The target is a DUF1488 family protein from Gammaproteobacteria: MEEWTFDYDDHEYKINPRSIEFVGACNGNRYVFRVLASTLNDFFETADDRESAIDNYLENMDDIHRAAESVAAENEENEDSPHFYIEAEDLAEFC

The starting antibody Fv, numbered sequentially along each chain, is: VH: EVQLVQSGAEVKKPGESLKISCKGSGYKFKLYAIGWVRQMPGKGLEWMGIIRPLKSQTRYSPSFQGQVTISADKSISTAYLQWSSLKASDTAMYYCARGVGSRPRLRFWGQGTLVTVSS VL: DIQMTQSPSSLSASVGDRVTITCRASQSISKYLNWYQQKPGKAPKLLIYAASKLQSGVPSRFSGSGSGTDFTLTISSLQPEDFATYYCQQSYDPYITFGQGTKVEVK

Modelled complex:
């Protein structure tokens, strides 16, 4: 049985591409997840800027982490970081 | 340009069935939840429930659980609210509204469908 | 479920007045509170979300404040188009609830 943990403070805003990257741990391994800033801002219907993307992530973090678990269960990780991508359909399912 | 267009007004008798519709356009319908809101004449807004079209996940307000059915057809970008047996107390204006996330704010609303149930 | 109680149920005001409407939740809802305006025969319009964030296209005379259980909508200088009914709505609980409404009428 695999258990995921996500640290509240383990995320970072990136600019190439504009995104939030956050970290989950499973079976002693760290995995990086990416969600584009535009995906967050479009989905949550906020302005398309950095502050809005961060707010959208922080306010919906529990749901986004549940989406991340599902993505990791259904996909193979990339060899290089980011290991998984969170898309609009993943947000639509869990958020 | 996001639009929710509801089906027209209905005049029905108690015991009849009814299905009203809410068609979304100008956005990716399957990605956004549709909620239903009742407003009885001269009264406030009442939340009925929500559907996430992507996987047809529904959640009903306790007051409406078992009283109505919420559904959606992604292929035609349409959500539905239906009754198997109408009561006079179902007389109301019914709105659909587009929400997002499990904590929806309702920015986009349909024009409303007036349902009148009288003998 | 979470009960939302608005105060007052109605008020009379003149153009230019400062109008304050309150909304109280039966339990803490953090900042997950939205405000709507509804005019007769029209669908509601979102004004404020997340307690204090102004929706795009809404005039700056509207503002919201509060967190936890007590929330306030303020119209700094009432305009003729602001005579309407206002609703709060909590979005903390999946079982969403609205306040009963506050009607703002011409004095």
């Amino acid at each position: 049985m695999e258990e995921w943990t996500f640290d509240y403070d383990d995320h970072e805003y990136k600019i190439n591409p504009r995104s939030i990257e956050f970290v989950g741990a499973c079976n002693g391994n760290r995995y990086v997840f990416r969600v584009l800033a535009s995906t967050l801002n479009d989905f949550f219907e906020t302005a398309d800027d950095r502050e809005s993307a961060i707010d959208n992530y922080l306010e919906n973090m529990d749901d986004i982490h549940r989406a991340a678990e599902s993505v990791a269960a259904e996909n193979e990780e990339n060899e290089d970081s980011p290991h998984f991508y969170i898309e609009a359909e993943d947000l639509a399912e869990f958020c | 340009e996001v639009q929710l267009v509801q089906s027209g007004a209905e005049v029905k008798k108690p015991g009849e069935s009814l299905k009203i519709s809410c068609k979304g356009s100008g956005y990716k319908f399957k990605l956004y939840a549709i909620g239903w809101v009742r407003q009885m004449p001269g009264k406030g807004l009442e939340w009925m429930g929500i559907i996430r079209p992507l996987k047809s996940q529904t959640r009903y307000s306790p007051s409406f659980q078992g009283q109505v059915t919420i559904s959606a057809d992604k292929s035609i970008s349409t959500a539905y609210l239906q009754w198997s047996s109408l009561k006079a107390s179902d007389t109301a204006m019914y709105y659909c509204a587009r929400g997002v996330g499990s904590r929806p704010r309702l920015r986009f609303w349909g024009q409303g469908t007036l349902v009148t149930v009288s003998s | 479920d979470i009960q939302m109680t608005q105060s007052p149920s109605s008020l009379s005001a003149s153009v230019g007045d400062r109008v304050t409407i309150t909304c109280r939740a039966s339990q803490s809802i953090s900042k997950y509170l939205n405000w709507y305006q509804q005019k007769p025969g029209k669908a509601p319009k979102l004004l404020i979300y997340a307690a204090s964030k102004l929706q795009s296209g809404v005039p700056s005379r509207f503002s919201g404040s509060g967190s936890g259980t007590d929330f306030t909508l303020t119209i700094s200088s009432l305009q003729p188009e602001d005579f309407a009914t206002y609703y709060c709505q909590q979005s903390y609980d999946p079982y969403i609830t609205f306040g009963q409404g506050t009607k703002v009428e011409v004095k």

All structures and binding effects here are predictions from computer models, not measurements.

## Mutant 1

What do heavy L54I and V100W do to the starting design?

Prediction: The pair is beneficial. In CDR-H2, heavy L54 rests against target E89, whereas isoleucine also reaches A92 and E93. In CDR-H3, tryptophan keeps valine's contact with target F43 and F44 and adds C95. Broader packing may outweigh the lost salt bridge from light K53 to target D55. This mutant becomes the parent, the best design so far.

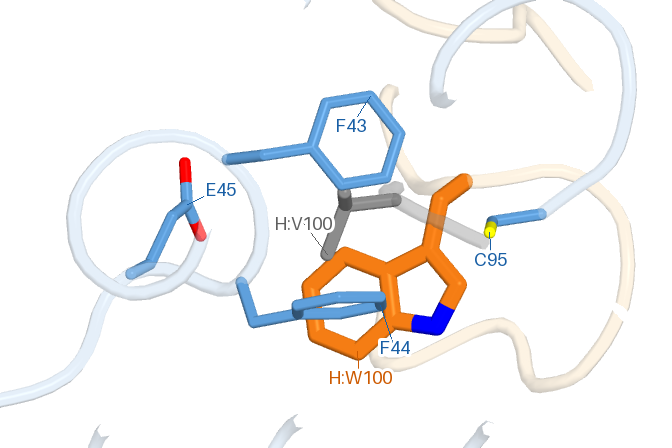
Heavy V100W beside target F43, F44, E45 and C95, with the old side chain gray, the new one orange and the target blue. Dashes in these pictures mark polar contacts in a single prediction; the discussion ignores those that don't recur across predictions.

## Mutant 2

How does the parent respond to heavy K30F, I54N and W100E?

Prediction: The effect is strongly deleterious, and the complex cannot be modelled reliably. Phenylalanine cannot replace heavy K30's salt bridge to target E89. Asparagine and glutamate put polar groups where hydrophobic side chains were packed, probably a poor fit beside target A92, F43 and F44.

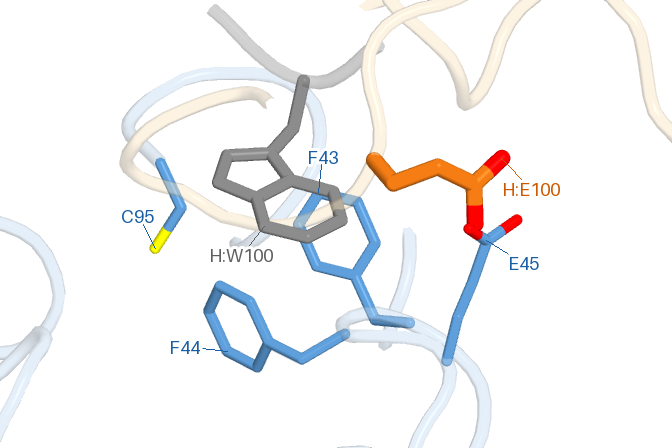
Heavy W100E, overlaid on the parent's pose, near target F43, F44, E45 and C95.

## Mutant 3

What follows from heavy Y32F, R98G and S102W?

Prediction: These substitutions are highly deleterious, leaving the binding mode uncertain. In the parent, heavy Y32 hydrogen-bonds to the target D42 backbone, heavy R98 pairs with target E45, and heavy S102 hydrogen-bonds to target D63. Removing both hydroxyls and the charge plausibly costs these anchors.

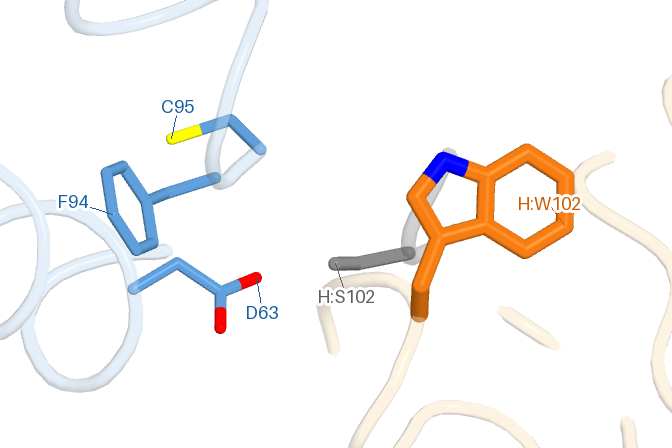
Heavy S102W near target D63, F94 and C95.

## Mutant 4

What about heavy K30S, L31R and G101S?

Prediction: The combination is strongly deleterious, with no dependable pose. Serine gives up heavy K30's charge pairing with target E89, while arginine may fit badly where leucine lay against A88, E89 and A92. Heavy G101S could also disturb a backbone hydrogen bond to target C95.

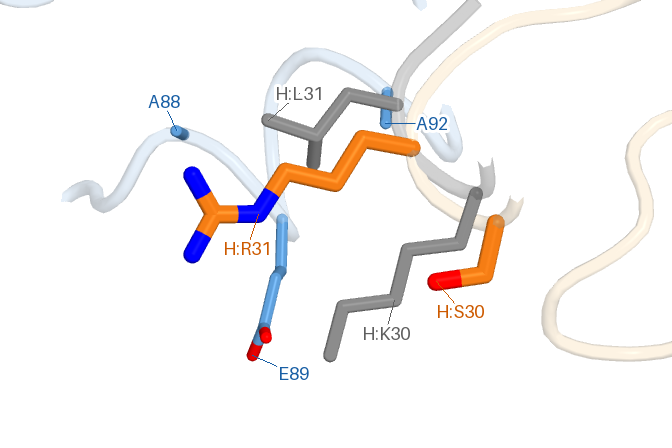
Heavy L31R and K30S, overlaid on the parent's pose, near target A88, E89 and A92.

## Mutant 5

How do heavy Y32E and G101Y fare?

Prediction: They are severely deleterious, and the antibody's placement is unresolved. Glutamate replaces the tyrosine bonded to target D42's backbone and may be repelled by that acidic region. A bulky ring at heavy 101 might crowd the backbone contact with target C95.

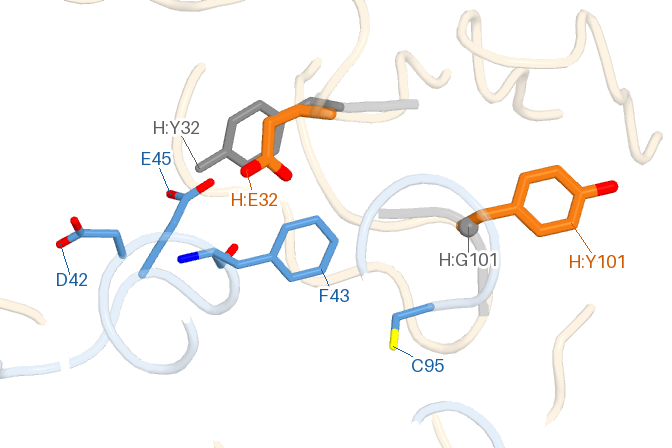
Heavy Y32E and G101Y near target D42, F43, E45 and C95.

## Mutant 6

What happens with heavy R105S, heavy F108L and light Y32R?

Prediction: A large deleterious effect is expected, without a trustworthy pose. Serine probably cannot reach the target F44 backbone as heavy R105 does. Heavy F108 and light Y32 only graze target E45 and E59, respectively, so their contacts explain little.

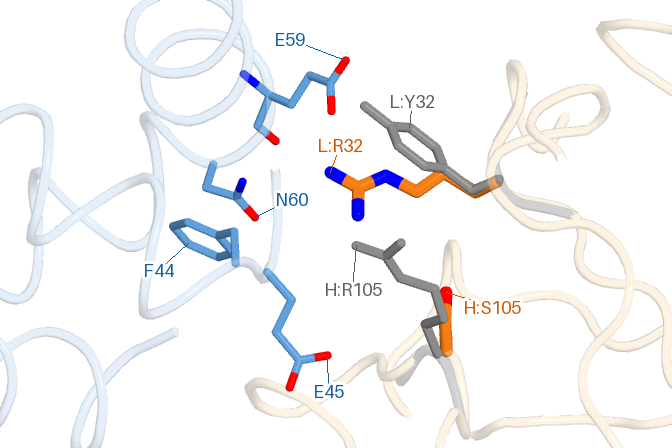
Heavy R105S and light Y32R, overlaid on the parent's pose, near target F44, E45, E59 and N60.

## Mutant 7

What is the effect of heavy W100V, heavy R103H and light Y32W?

Prediction: The set is beneficial and becomes the parent. Light W32, in CDR-L1, lays its larger ring against target E59, which tyrosine only brushed. Heavy V100 keeps target F43 and F44, so tryptophan seems dispensable there, and heavy 103 stays peripheral.

Hydrogen bonds shift too. Heavy Y32 gains the target F43 backbone and heavy S102 gains N60, while heavy G101 and R105 lose their bonds to C95 and F44. No single substitution can be credited.

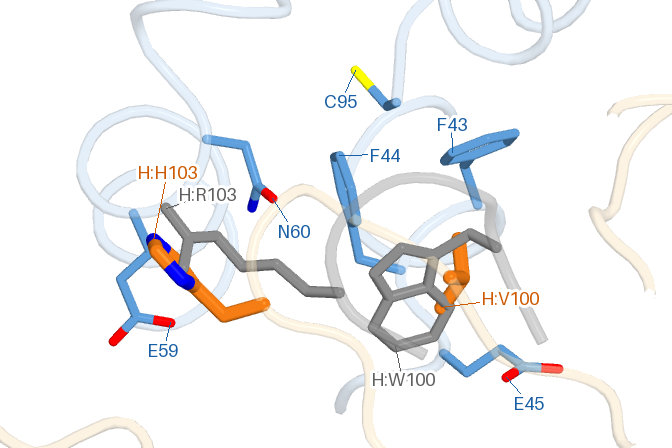
Heavy W100V and R103H near target F43, F44, E45, E59, N60 and C95.

## Mutant 8

How do heavy K30Y and S102Y compare with this parent?

Prediction: They are strongly deleterious. Heavy Y30 still reaches target E89, but a hydrogen bond replaces the salt bridge. Heavy Y102 leans on target D63 without serine's hydrogen bonds to N60 and D63, suggesting that a hydroxyl needs a short side chain here.

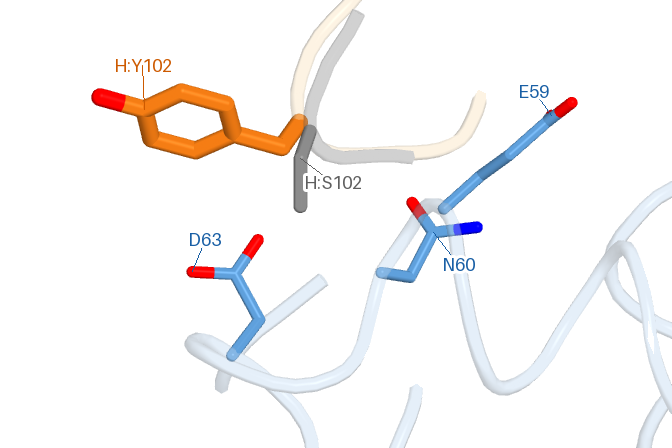
Heavy S102Y near target E59, N60 and D63.

## Mutant 9

What do heavy Y32F and R105P do?

Prediction: The pair is deleterious. Without its hydroxyl, heavy 32 loses the bond to target F43's backbone and most of its packing there. Proline drops arginine's faint contact with target F44 and E45 and may constrain CDR-H3.

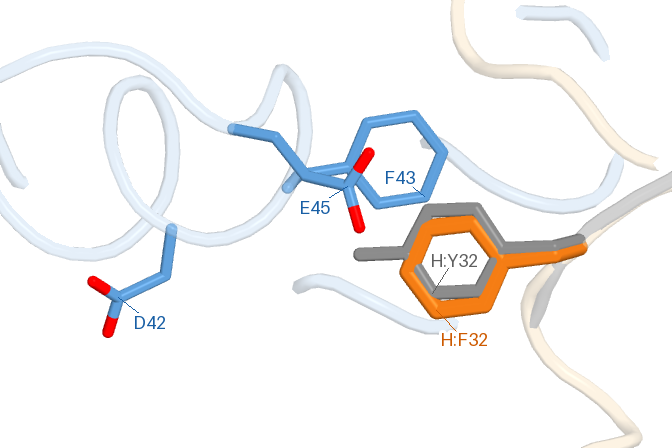
Heavy Y32F near target D42, F43 and E45.

## Mutant 10

What results from heavy R52K, G101T and S102G?

Prediction: The net effect is deleterious. Heavy K52 and T101 turn glancing contacts into hydrogen bonds with the backbones of target E93 and C95, respectively. However, heavy G102 loses serine's bonds to target N60 and D63, and heavy K55 loses its salt bridge to E74. These losses may outweigh the gains.

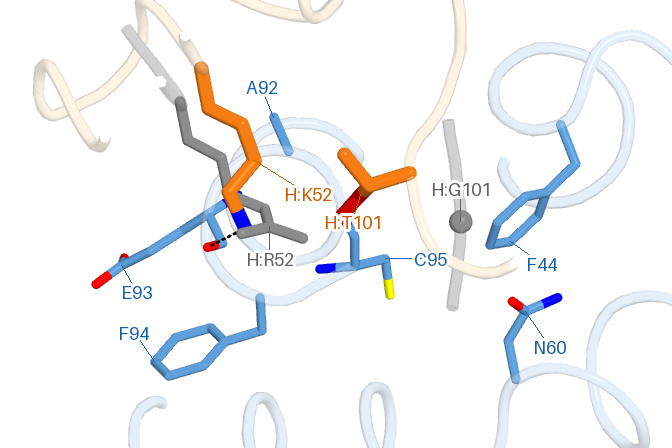
Heavy R52K and G101T near target F44, N60, A92, E93, F94 and C95.

## Mutant 11

What comes of heavy S56G, heavy G99A and light I96L?

Prediction: This mutant is beneficial and takes over as parent. None of these positions, in CDR-H2, H3 and L3, touches the target consistently before or after, so contacts do not explain the gain. A change in loop shape is possible.

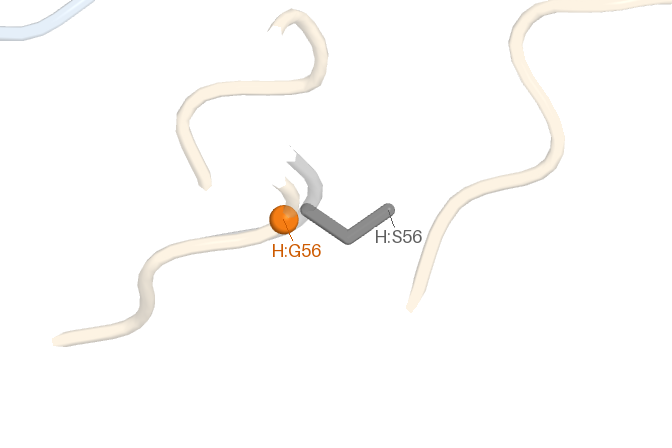
Heavy S56G, with no target residue close enough to draw.

## Mutant 12

How do heavy G101S and R107P affect binding?

Prediction: The outcome is deleterious. Serine adds a hydrogen bond to target N60, but proline loses arginine's slight contact with E45, and heavy V100 comes away from target F43. The substitutions may distort CDR-H3.

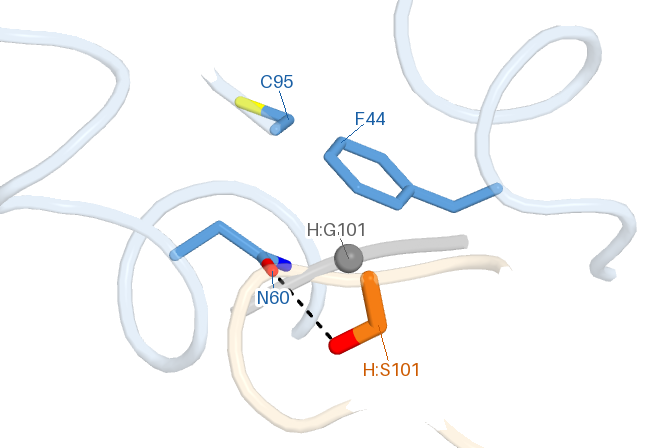
Heavy G101S near target F44, N60 and C95.

## Mutant 13

What if heavy Y32F is paired with heavy K55A?

Prediction: Together they are highly deleterious. Phenylalanine stays against target F43 but cannot hydrogen-bond to its backbone. Alanine gives up heavy K55's salt bridges to target E74 and E93, probably a costly loss on so acidic a surface.

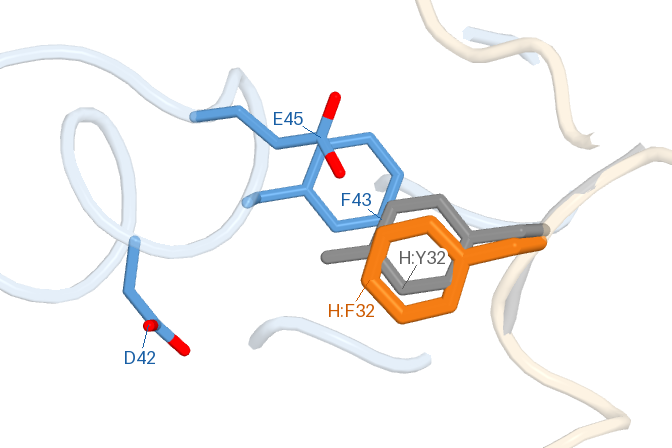
Heavy Y32F near target D42, F43 and E45.

## Mutant 14

What do heavy K30E, L31I and H103P bring?

Prediction: Their effect is strongly deleterious. Charge reversal at heavy 30 breaks the salt bridge to target E89, and isoleucine trades target A88 for F43. Proline loses a marginal contact with target E59 and may unsettle neighboring heavy S102, whose hold on N60 weakens. A new salt bridge from heavy R105 to target E59 does not compensate.

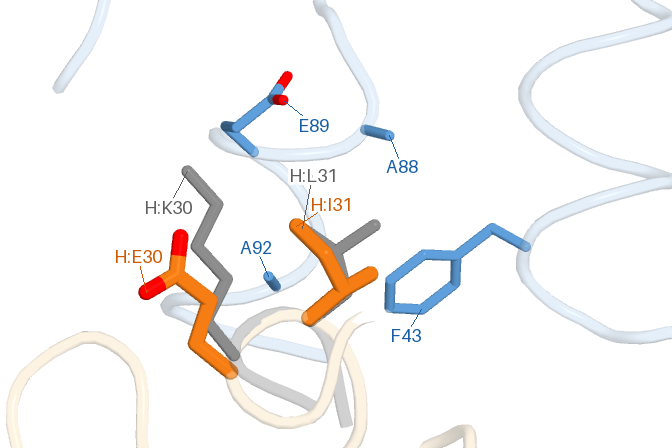
Heavy L31I and K30E near target F43, A88, E89 and A92.

## Mutant 15

How do heavy K30E, K55R and S102K perform?

Prediction: They prove markedly deleterious in the model. Arginine preserves heavy 55's salt bridges, making it the least likely cause. Heavy E30 again loses target E89. Heavy K102 pairs with target D62 but forfeits serine's side-chain bonds to N60 and D63.

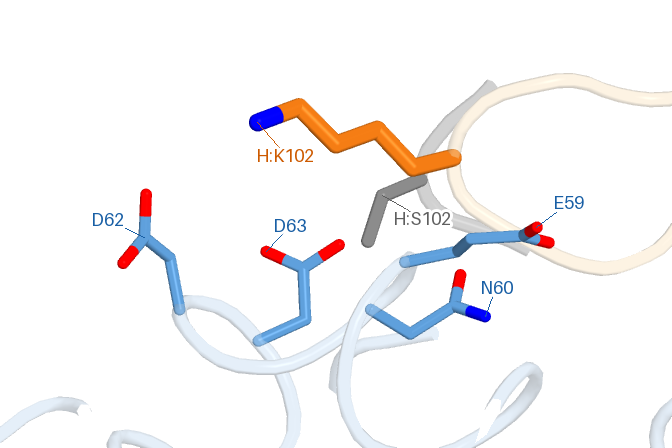
Heavy S102K near target E59, N60, D62 and D63.

## Mutant 16

What happens with heavy I54L and light W32Y?

Prediction: Restoring these starting residues is deleterious. Leucine keeps target E89 but loses A92 and E93, and tyrosine only skims E59. This suggests that the extra packing matters, though the two positions' shares remain unknown.

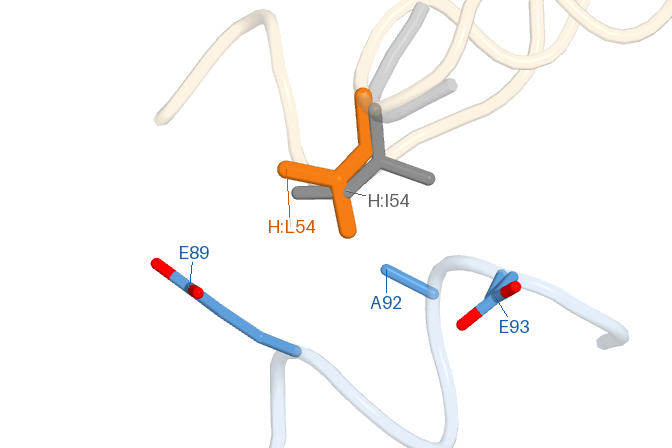
Heavy I54L near target E89, A92 and E93.

## Mutant 17

What follows from heavy R52G, K55A and Q57K?

Prediction: The set is severely deleterious, with no reliable pose. In the parent, heavy R52 lies against target F94 and C95 and bonds to the C95 backbone. Heavy K55 pairs with target E74 and E93, and heavy Q57 bonds to the E93 backbone. Replacing them all probably releases CDR-H2's grip.

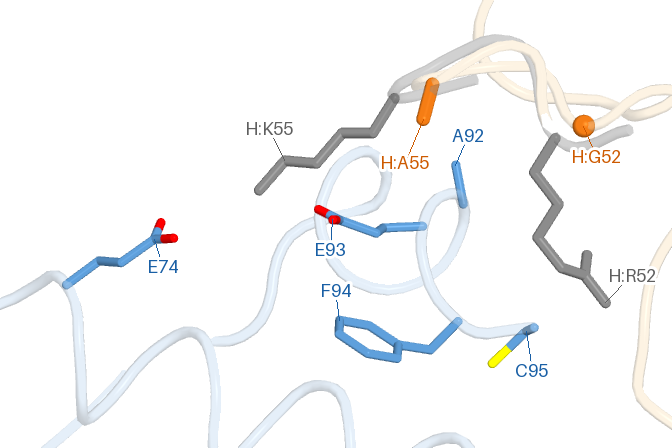
Heavy R52G and K55A near target E74, A92, E93, F94 and C95.

## What the target favors

The best design is mutant 11, carrying heavy L54I, S56G, G99A and R103H with light Y32W and I96L: VH: EVQLVQSGAEVKKPGESLKISCKGSGYKFKLYAIGWVRQMPGKGLEWMGIIRPIKGQTRYSPSFQGQVTISADKSISTAYLQWSSLKASDTAMYYCARAVGSHPRLRFWGQGTLVTVSS VL: DIQMTQSPSSLSASVGDRVTITCRASQSISKWLNWYQQKPGKAPKLLIYAASKLQSGVPSRFSGSGSGTDFTLTISSLQPEDFATYYCQQSYDPYLTFGQGTKVEVK

It is predicted to bind far better than the start, with moderate confidence in its interface.

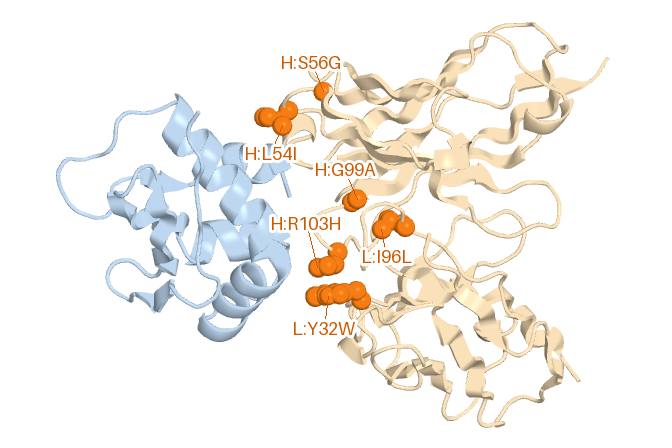
The final complex, with the target pale blue, the binder pale orange and side chains that differ from the start as orange spheres.

The predictions favor positive charges facing the target's acids: heavy K30 at E89, heavy K55 at E74 and E93, heavy R98 at E45, and light K31 and K53 at E59. They favor hydrophobic packing by heavy L31 and I54 along the target helix bearing E89 and A92, by heavy V100 on F43 and F44, and by light W32 on E59.

Hydrogen bonds complete the modelled interface: small, polar heavy S102 meets target N60 and D63, while heavy Y32, R52 and Q57 meet the backbones of F43, C95 and E93, respectively.

The predictions argue against removing those charges or hydroxyls, adding acidic residues, enlarging heavy 101 or 102, and putting proline in CDR-H3. Because every mutant combines substitutions, these preferences remain inferences.